Designing a minibinder against a bacterial peptidyl-prolyl cis-trans isomerase

The target is a bacterial peptidyl-prolyl cis-trans isomerase.

Target sequence: MKFIYRSVIVASLCATTIFTASNAQKVLMETDKGNIQIELDPENAPITCENFMRYVDQKKYDGAIFYRVVRLDNQPDNKVKIEVIQGGVKDDTTKNLPPIFHETTKITGLKHLKGTLSMARTAPGTADSEFFICVTDQQELDFGGKRNADGQGFAAFGKVISGMETVNKIQSGQTGSSEAAQTLKEPVKIIRMERIK

Starting binder sequence: MEDITEEDLYEALLEIFDGNEEAAKELLEILRDDFKEFSKQRKDRDALILLSQSLEIIKNALRYGLEKKKPPNNKNFRKIYEKLKKS

Predicted starting complex, target first:
Amino acid sequence: MKFIYRSVIVASLCATTIFTASNAQKVLMETDKGNIQIELDPENAPITCENFMRYVDQKKYDGAIFYRVVRLDNQPDNKVKIEVIQGGVKDDTTKNLPPIFHETTKITGLKHLKGTLSMARTAPGTADSEFFICVTDQQELDFGGKRNADGQGFAAFGKVISGMETVNKIQSGQTGSSEAAQTLKEPVKIIRMERIK
Amino acid sequence: MEDITEEDLYEALLEIFDGNEEAAKELLEILRDDFKEFSKQRKDRDALILLSQSLEIIKNALRYGLEKKKPPNNKNFRKIYEKLKKS
């Protein structure tokens, strides 16, 4: 079995890998609530940025949604409070790409600050399309932070460079009750997401 | 499928860095604990493929920096960059 593992790893190294430049990449996110410009950090988070840009370039985020918002007043079951908005392709499984290796903030040197983009996930290594934006500084989402019991934090990969007012508008949306306390009653459409210079 | 061992990871890193043991050891040190956590969660063949592709992405980012003579600001990747520059 070890021989099989080595054979798989070696065979995968022969696969064609499309690598975009490691320079910062700006992206426009046009939403029903306004525009958000983001800047990715592929120099520090190359795996996560390449994945995100594959969704952008393949138009998979066009027509996606922000659907979950986390505020101080809607997380009664969590002792460690966070403030984020979350979006992605959600229930359209035909758009999902394979999940990615978990690029911890220990590896990347990034931190979860106001405006940071990061990947949502269940366990480490399960992130795919779902991302979130930090509304305020979120140090408990860093490696070693206490939001998740596994201690691995979340994979930060970029930041908002304009449009935090739009982020705040999305966070303020009406949510449901009980198990839907973080689910937007009116999801915010991501009209398009595209590279900008 | 059997768990990916640290030896399996090191062998992959050696292949990616064309036998550069110093660069492979530096990236292994950076990834050791995160790799153990990844391998506990993902034990299937697709996870092995994703891991290998992820390592290649890191290598290509470092090679791009070498080509442009632009050392990374990230302390972890800077160590690997310096080992690659000397080879």

All structures and effects on binding are computed rather than measured, and they may be mistaken.

1. The first candidate mutates binder Leu31 to Gln and Ser54 to Arg. Predicted affinity decreases sharply. In the starting design, which is the baseline, Leu31 in helix 2 lies against target Phe101, and Ser54 in helix 3 meets target Ile47 and Phe101. The candidate cannot be placed reliably on the target, so its contacts are unknown. A polar amide and a long, charged side chain may both fit this hydrophobic patch poorly.

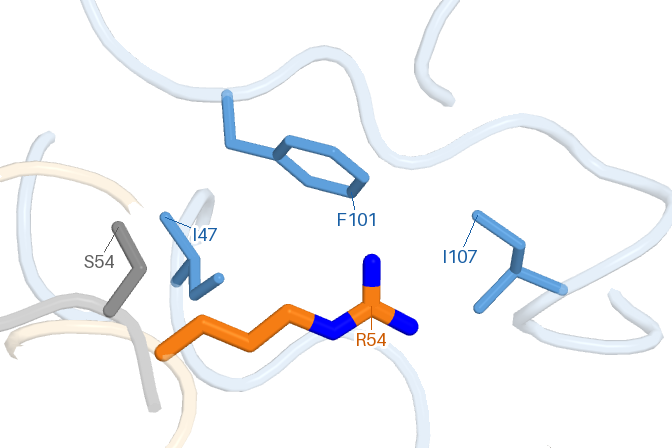
Binder Ser54 to Arg, with the old side chain in gray, the new one in orange, and target Ile47, Phe101 and Ile107 in blue. Dashes in these pictures mark polar contacts in a single prediction; the text goes by what most predictions agree on, which may be fewer bonds.

2. With Ile4 to Thr and Pro72 to Tyr, both in loops, the design is expected to be a much weaker binder. Ile4 has no lasting contact with the target, and Pro72 only grazes target Glu43. No dependable bound structure emerges, and these sparse contacts do not explain why. One possibility is that the rigid proline helps to shape its loop.

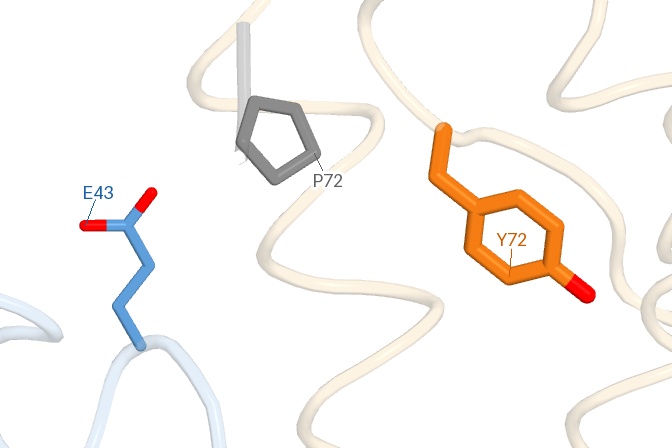
Binder Pro72 to Tyr, superimposed on the baseline pose, near target Glu43.

3. Pairing Met1 to Leu with Leu31 to Gln is predicted to be harmful. The binding mode becomes uncertain. Since binder Met1 makes no consistent contact, the likelier cause is the loss of a hydrophobic partner for target Phe101. The penalty is smaller than in candidate 1, which shares Gln31, suggesting that Arg54 adds a cost there.

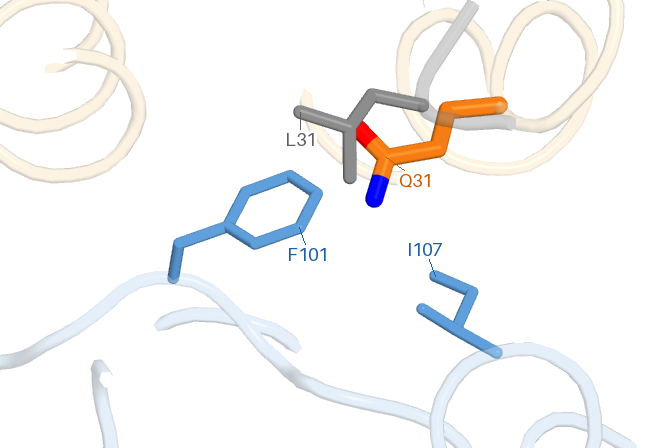
Binder Leu31 to Gln beside target Phe101 and Ile107.

4. The loop mutations Asp3 to Ser and Lys43 to Met leave predicted binding essentially unchanged. Neither position engages the target steadily before or after, which probably accounts for the tolerance. Elsewhere, binder Glu56 gains a contact with target Leu13, while helix 2 loses contacts with target Ala123, Pro124 and Gly125. The starting design remains the baseline.

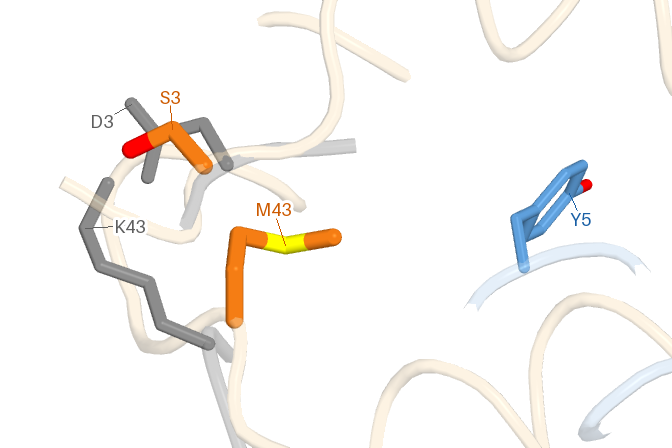
Binder Asp3 to Ser and Lys43 to Met, shown with target Tyr5.

5. The candidate carrying Glu11 to Asp and Ser52 to Pro is inferior by the score. Glu11 in helix 1 has no stable target partner, and Ser52 in helix 3 only brushes target Ile9, yet the candidate has no well-defined placement. Proline lacks the amide hydrogen needed for helical hydrogen bonding, so it may distort helix 3, which carries much of the interface.

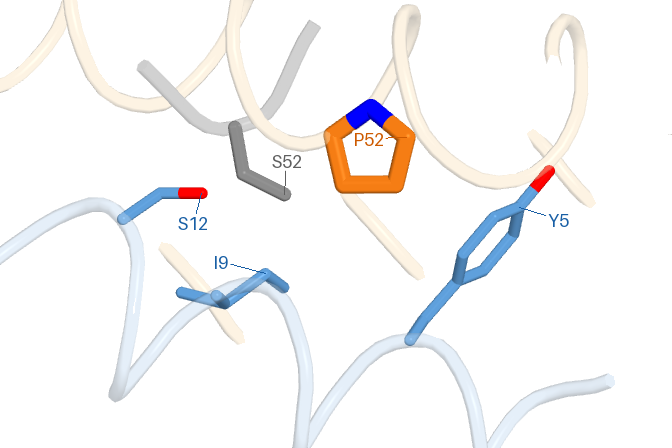
Binder Ser52 to Pro near target Tyr5, Ile9 and Ser12.

6. Next, Glu2 to Lys, Glu37 to Asp and Gln41 to Glu are made together. Predicted binding is reduced. In the baseline, Glu2 lightly touches target Met1, while in helix 2 Glu37 rests on target Pro124 and Gln152, and Gln41 on target Ala123. The shorter aspartate may not reach its partners, but the new complex is too uncertain to show this, and any of the mutations could contribute.

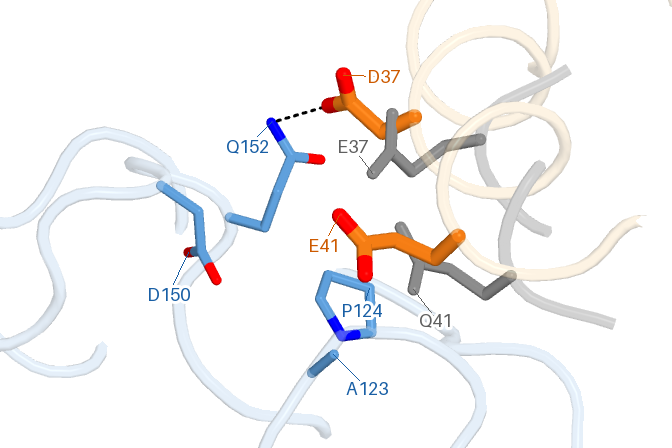
Binder Glu37 to Asp and Gln41 to Glu, with target Ala123, Pro124, Asp150 and Gln152.

7. When Glu2 to Asp accompanies Asn74 to Arg, predicted affinity decreases greatly. Binder Glu2 is peripheral, whereas the loop residue Asn74 hydrogen-bonds to the backbone of target Ile107 and Thr108. Such bonds depend on distance and direction, and arginine is probably too long to reproduce them. No reliable bound arrangement is found.

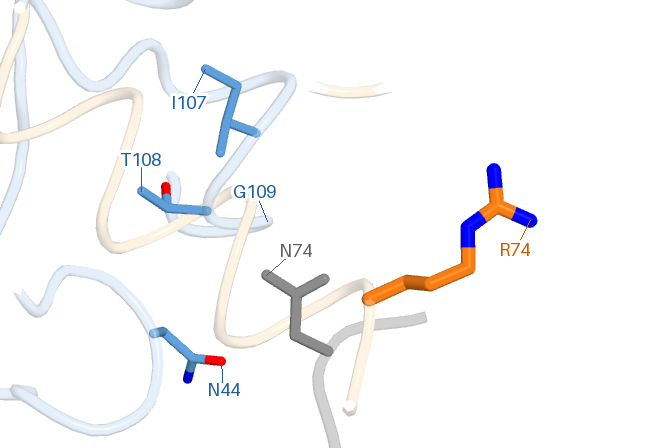
Binder Asn74 to Arg, overlaid on the baseline pose, with target Asn44, Ile107, Thr108 and Gly109.

8. Helix 3 receives Ser54 to Asp and Ile57 to Thr, and predicted binding is greatly improved. Asp54 keeps the contacts with target Ile47 and Phe101, adds target Ile100, and hydrogen-bonds to the backbone of target Phe101. Thr57 still lies against target Pro46, Ile47 and Glu50, and now hydrogen-bonds to that glutamate. The salt bridge to target Lys106 also passes from binder Asp33 to Asp34. Both short polar side chains appear to add a bond without sacrificing packing, though their contributions cannot be separated. This candidate becomes the baseline.

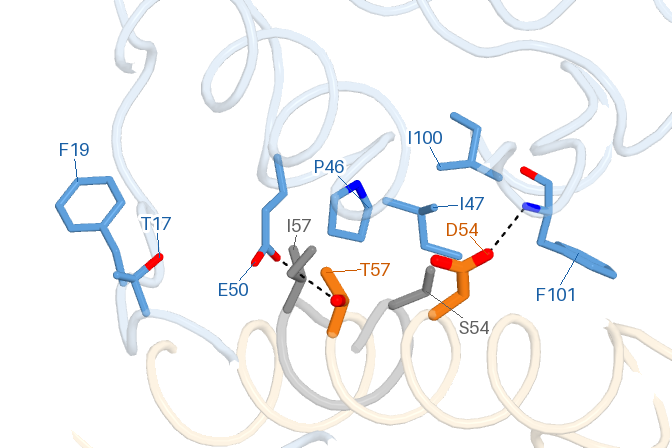
Binder Ser54 to Asp and Ile57 to Thr, with target Pro46, Ile47, Glu50, Ile100 and Phe101.

9. The combination of Asp8 to Ser, Leu48 to Tyr and Gln53 to Phe is predicted to be very harmful. In the baseline, Asp8 in helix 1 has no persistent contact, while in helix 3 Leu48 touches target Tyr5 and Gln53 hydrogen-bonds to target Ser12. A phenylalanine side chain cannot form that bond, and the added rings may crowd the interface. The candidate's position on the target is unresolved, so the cause is uncertain.

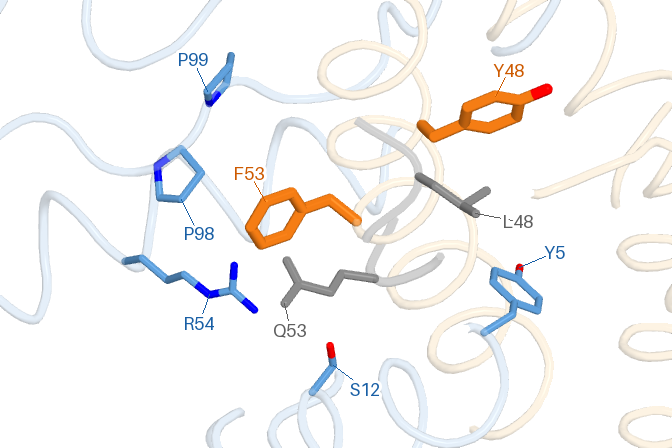
Binder Gln53 to Phe and Leu48 to Tyr, superimposed on the baseline pose, with target Tyr5, Ser12, Arg54, Pro98 and Pro99.

10. Mutating Glu37 to His and Phe77 to Leu gives a candidate that is far inferior by the score. Binder position 37 moves from target Gln152 to Pro124. In helix 4, Phe77 spans target Asn44, Pro46 and Ile107, but the smaller leucine reaches only the asparagine. Binder Asp34 also loses its salt bridge to target Lys106 and its contact with target Ile107. Loss of either the acid or the aromatic ring could underlie the result.

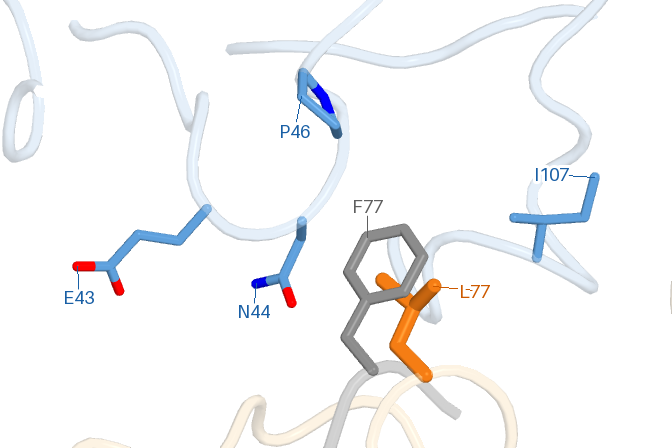
Binder Phe77 to Leu among target Glu43, Asn44, Pro46 and Ile107.

11. In helix 2, Glu37 to Gln is tried with Phe38 to Met. Predicted binding is strongly reduced. Gln37 keeps target Gln152 and adds Pro124, while Met38 keeps target Phe101 and adds Gly125, so the local contacts do not explain the loss. Flexible methionine may be a poor substitute for ring-to-ring packing. Farther away, binder Lys70 and Asn74 gain hydrogen bonds, but binder Leu31 leaves target Ile107 and the salt bridge from Asp34 to target Lys106 disappears.

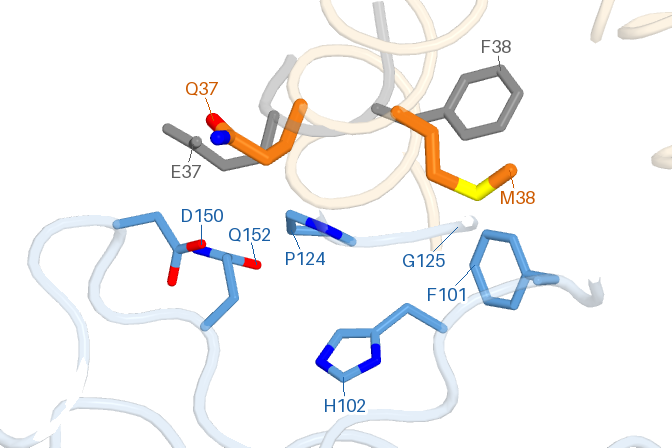
Binder Phe38 to Met and Glu37 to Gln, with target Phe101, Pro124, Gly125 and Gln152.

12. With Gln53 to Lys, Ala61 to Phe and Phe77 to Tyr, the design is expected to be a stronger binder. Lys53 trades the bond to target Ser12 for contact with target Pro98 and a hydrogen bond to the backbone of target Pro99, whose carbonyl suits an amine donor. Phe61 in helix 3 retains target Pro46 and extends to target Glu43. Tyr77 holds target Pro46 but gives up Asn44 and Ile107, and a few contacts elsewhere lapse. The gains at binder positions 53 and 61 may outweigh these losses, although neither is tested alone. All three mutations enter the baseline.

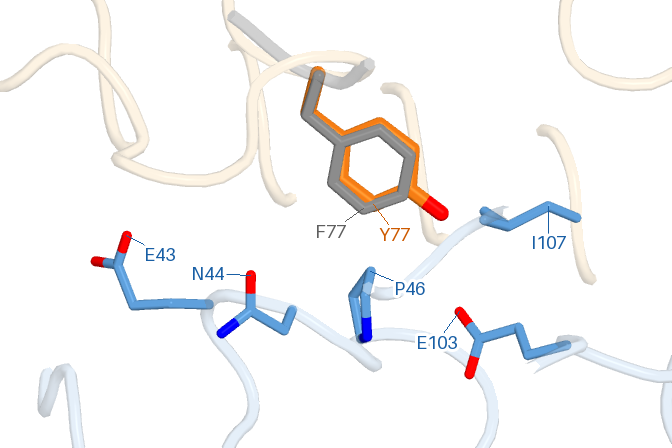
Binder Phe77 to Tyr among target Glu43, Asn44, Pro46, Glu103 and Ile107.

13. The charge mutations Glu37 to Lys and Asn74 to Glu are combined, and predicted affinity decreases steeply. In the baseline, Glu37 sits against target Pro124 and Gln152, and Asn74 hydrogen-bonds to target Asn44 and the backbone of target Ile107 and Thr108. The candidate yields no trustworthy complex. A glutamate carboxylate cannot donate hydrogen bonds as asparagine does, and the charge reversal at binder position 37 may add to the cost.

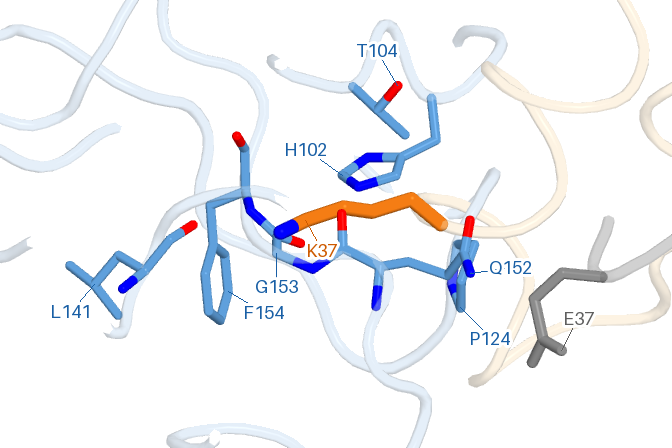
Binder Glu37 to Lys, overlaid on the baseline pose, with target His102, Pro124, Gln152 and their neighbors.

14. Introducing Arg42 to Tyr and Leu50 to Ile is predicted to be helpful. In the loop after helix 2, Tyr42 preserves the hydrogen bond to the backbone of target Gly125 and also lies against that residue, as binder Phe38 withdraws from it. Glycine leaves the backbone exposed, which plausibly suits a flat ring. In helix 3, Ile50 keeps target Pro99 and adds target Ile100. Either gain in packing may be responsible, and both mutations are carried forward.

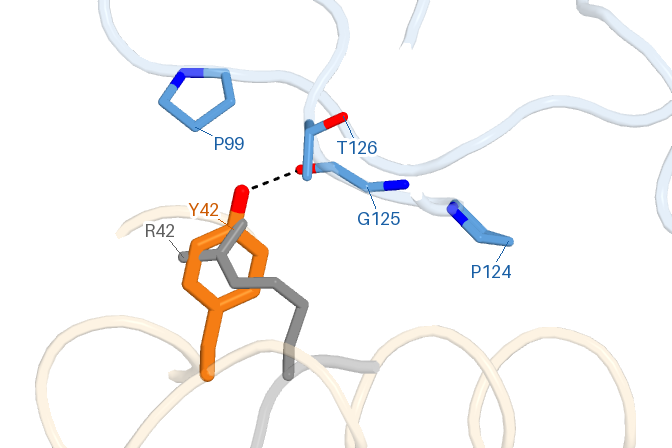
Binder Arg42 to Tyr, with target Pro99, Pro124, Gly125 and Thr126.

15. Helix 2 receives Phe38 to Ala and Gln41 to Glu. The result is expected to be a far weaker binder. Ala38 loses target Phe101 and only skims target Pro124 and Gly125, while Glu41 sits more firmly on target Ala123 than glutamine does. The missing aromatic contact is the likely cause, although Glu41 also occurs in the inferior candidate 6 and may contribute. The baseline stands.

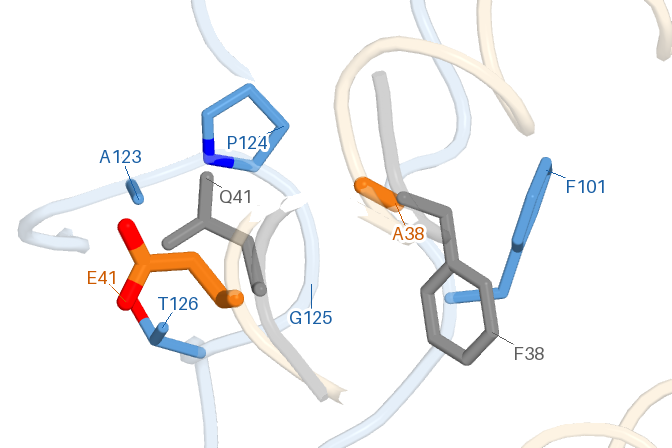
Binder Phe38 to Ala and Gln41 to Glu, with target Phe101, Ala123, Pro124, Gly125 and Thr126.

The best design is candidate 14, which is far superior to the start by the score and has a confidently modelled interface. It carries Arg42 to Tyr, Leu50 to Ile, Gln53 to Lys, Ser54 to Asp, Ile57 to Thr, Ala61 to Phe and Phe77 to Tyr.

Final binder sequence: MEDITEEDLYEALLEIFDGNEEAAKELLEILRDDFKEFSKQYKDRDALIILSKDLETIKNFLRYGLEKKKPPNNKNYRKIYEKLKKS

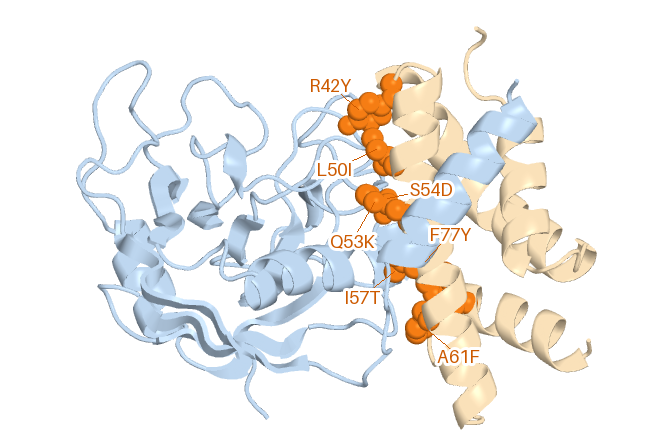
The whole final complex, with the target in pale blue, the binder in pale orange, and side chains that differ from the start as orange spheres.

Against this target, the predictions favor hydrophobic packing combined with hydrogen bonds to exposed backbone, although each preference is inferred from mutations made in groups. Target Phe101 is best covered by a nonpolar residue at binder position 31 and an aromatic one at 38. Target Pro46 suits rings at binder positions 61 and 77, and target Gly125 a tyrosine at binder position 42. Along helix 3, the favored set is a branched Ile50, a hydrogen-bond donor in Lys53, and the short polar Asp54 and Thr57. That last pair brings the largest predicted gain, though of its hydrogen bonds only the one from Asp54 persists in the final model.

The predictions also favor keeping binder Glu37 beside target Pro124 and Gln152, binder Asn74 on the backbone of target Ile107 and Thr108, and the salt bridge from binder Asp34 to target Lys106. In the binder, they argue against a polar residue at 31, a long cation at 54, longer charged side chains at 74, loss of the ring at 38 or 77, a proline within helix 3, and possibly replacement of Pro72.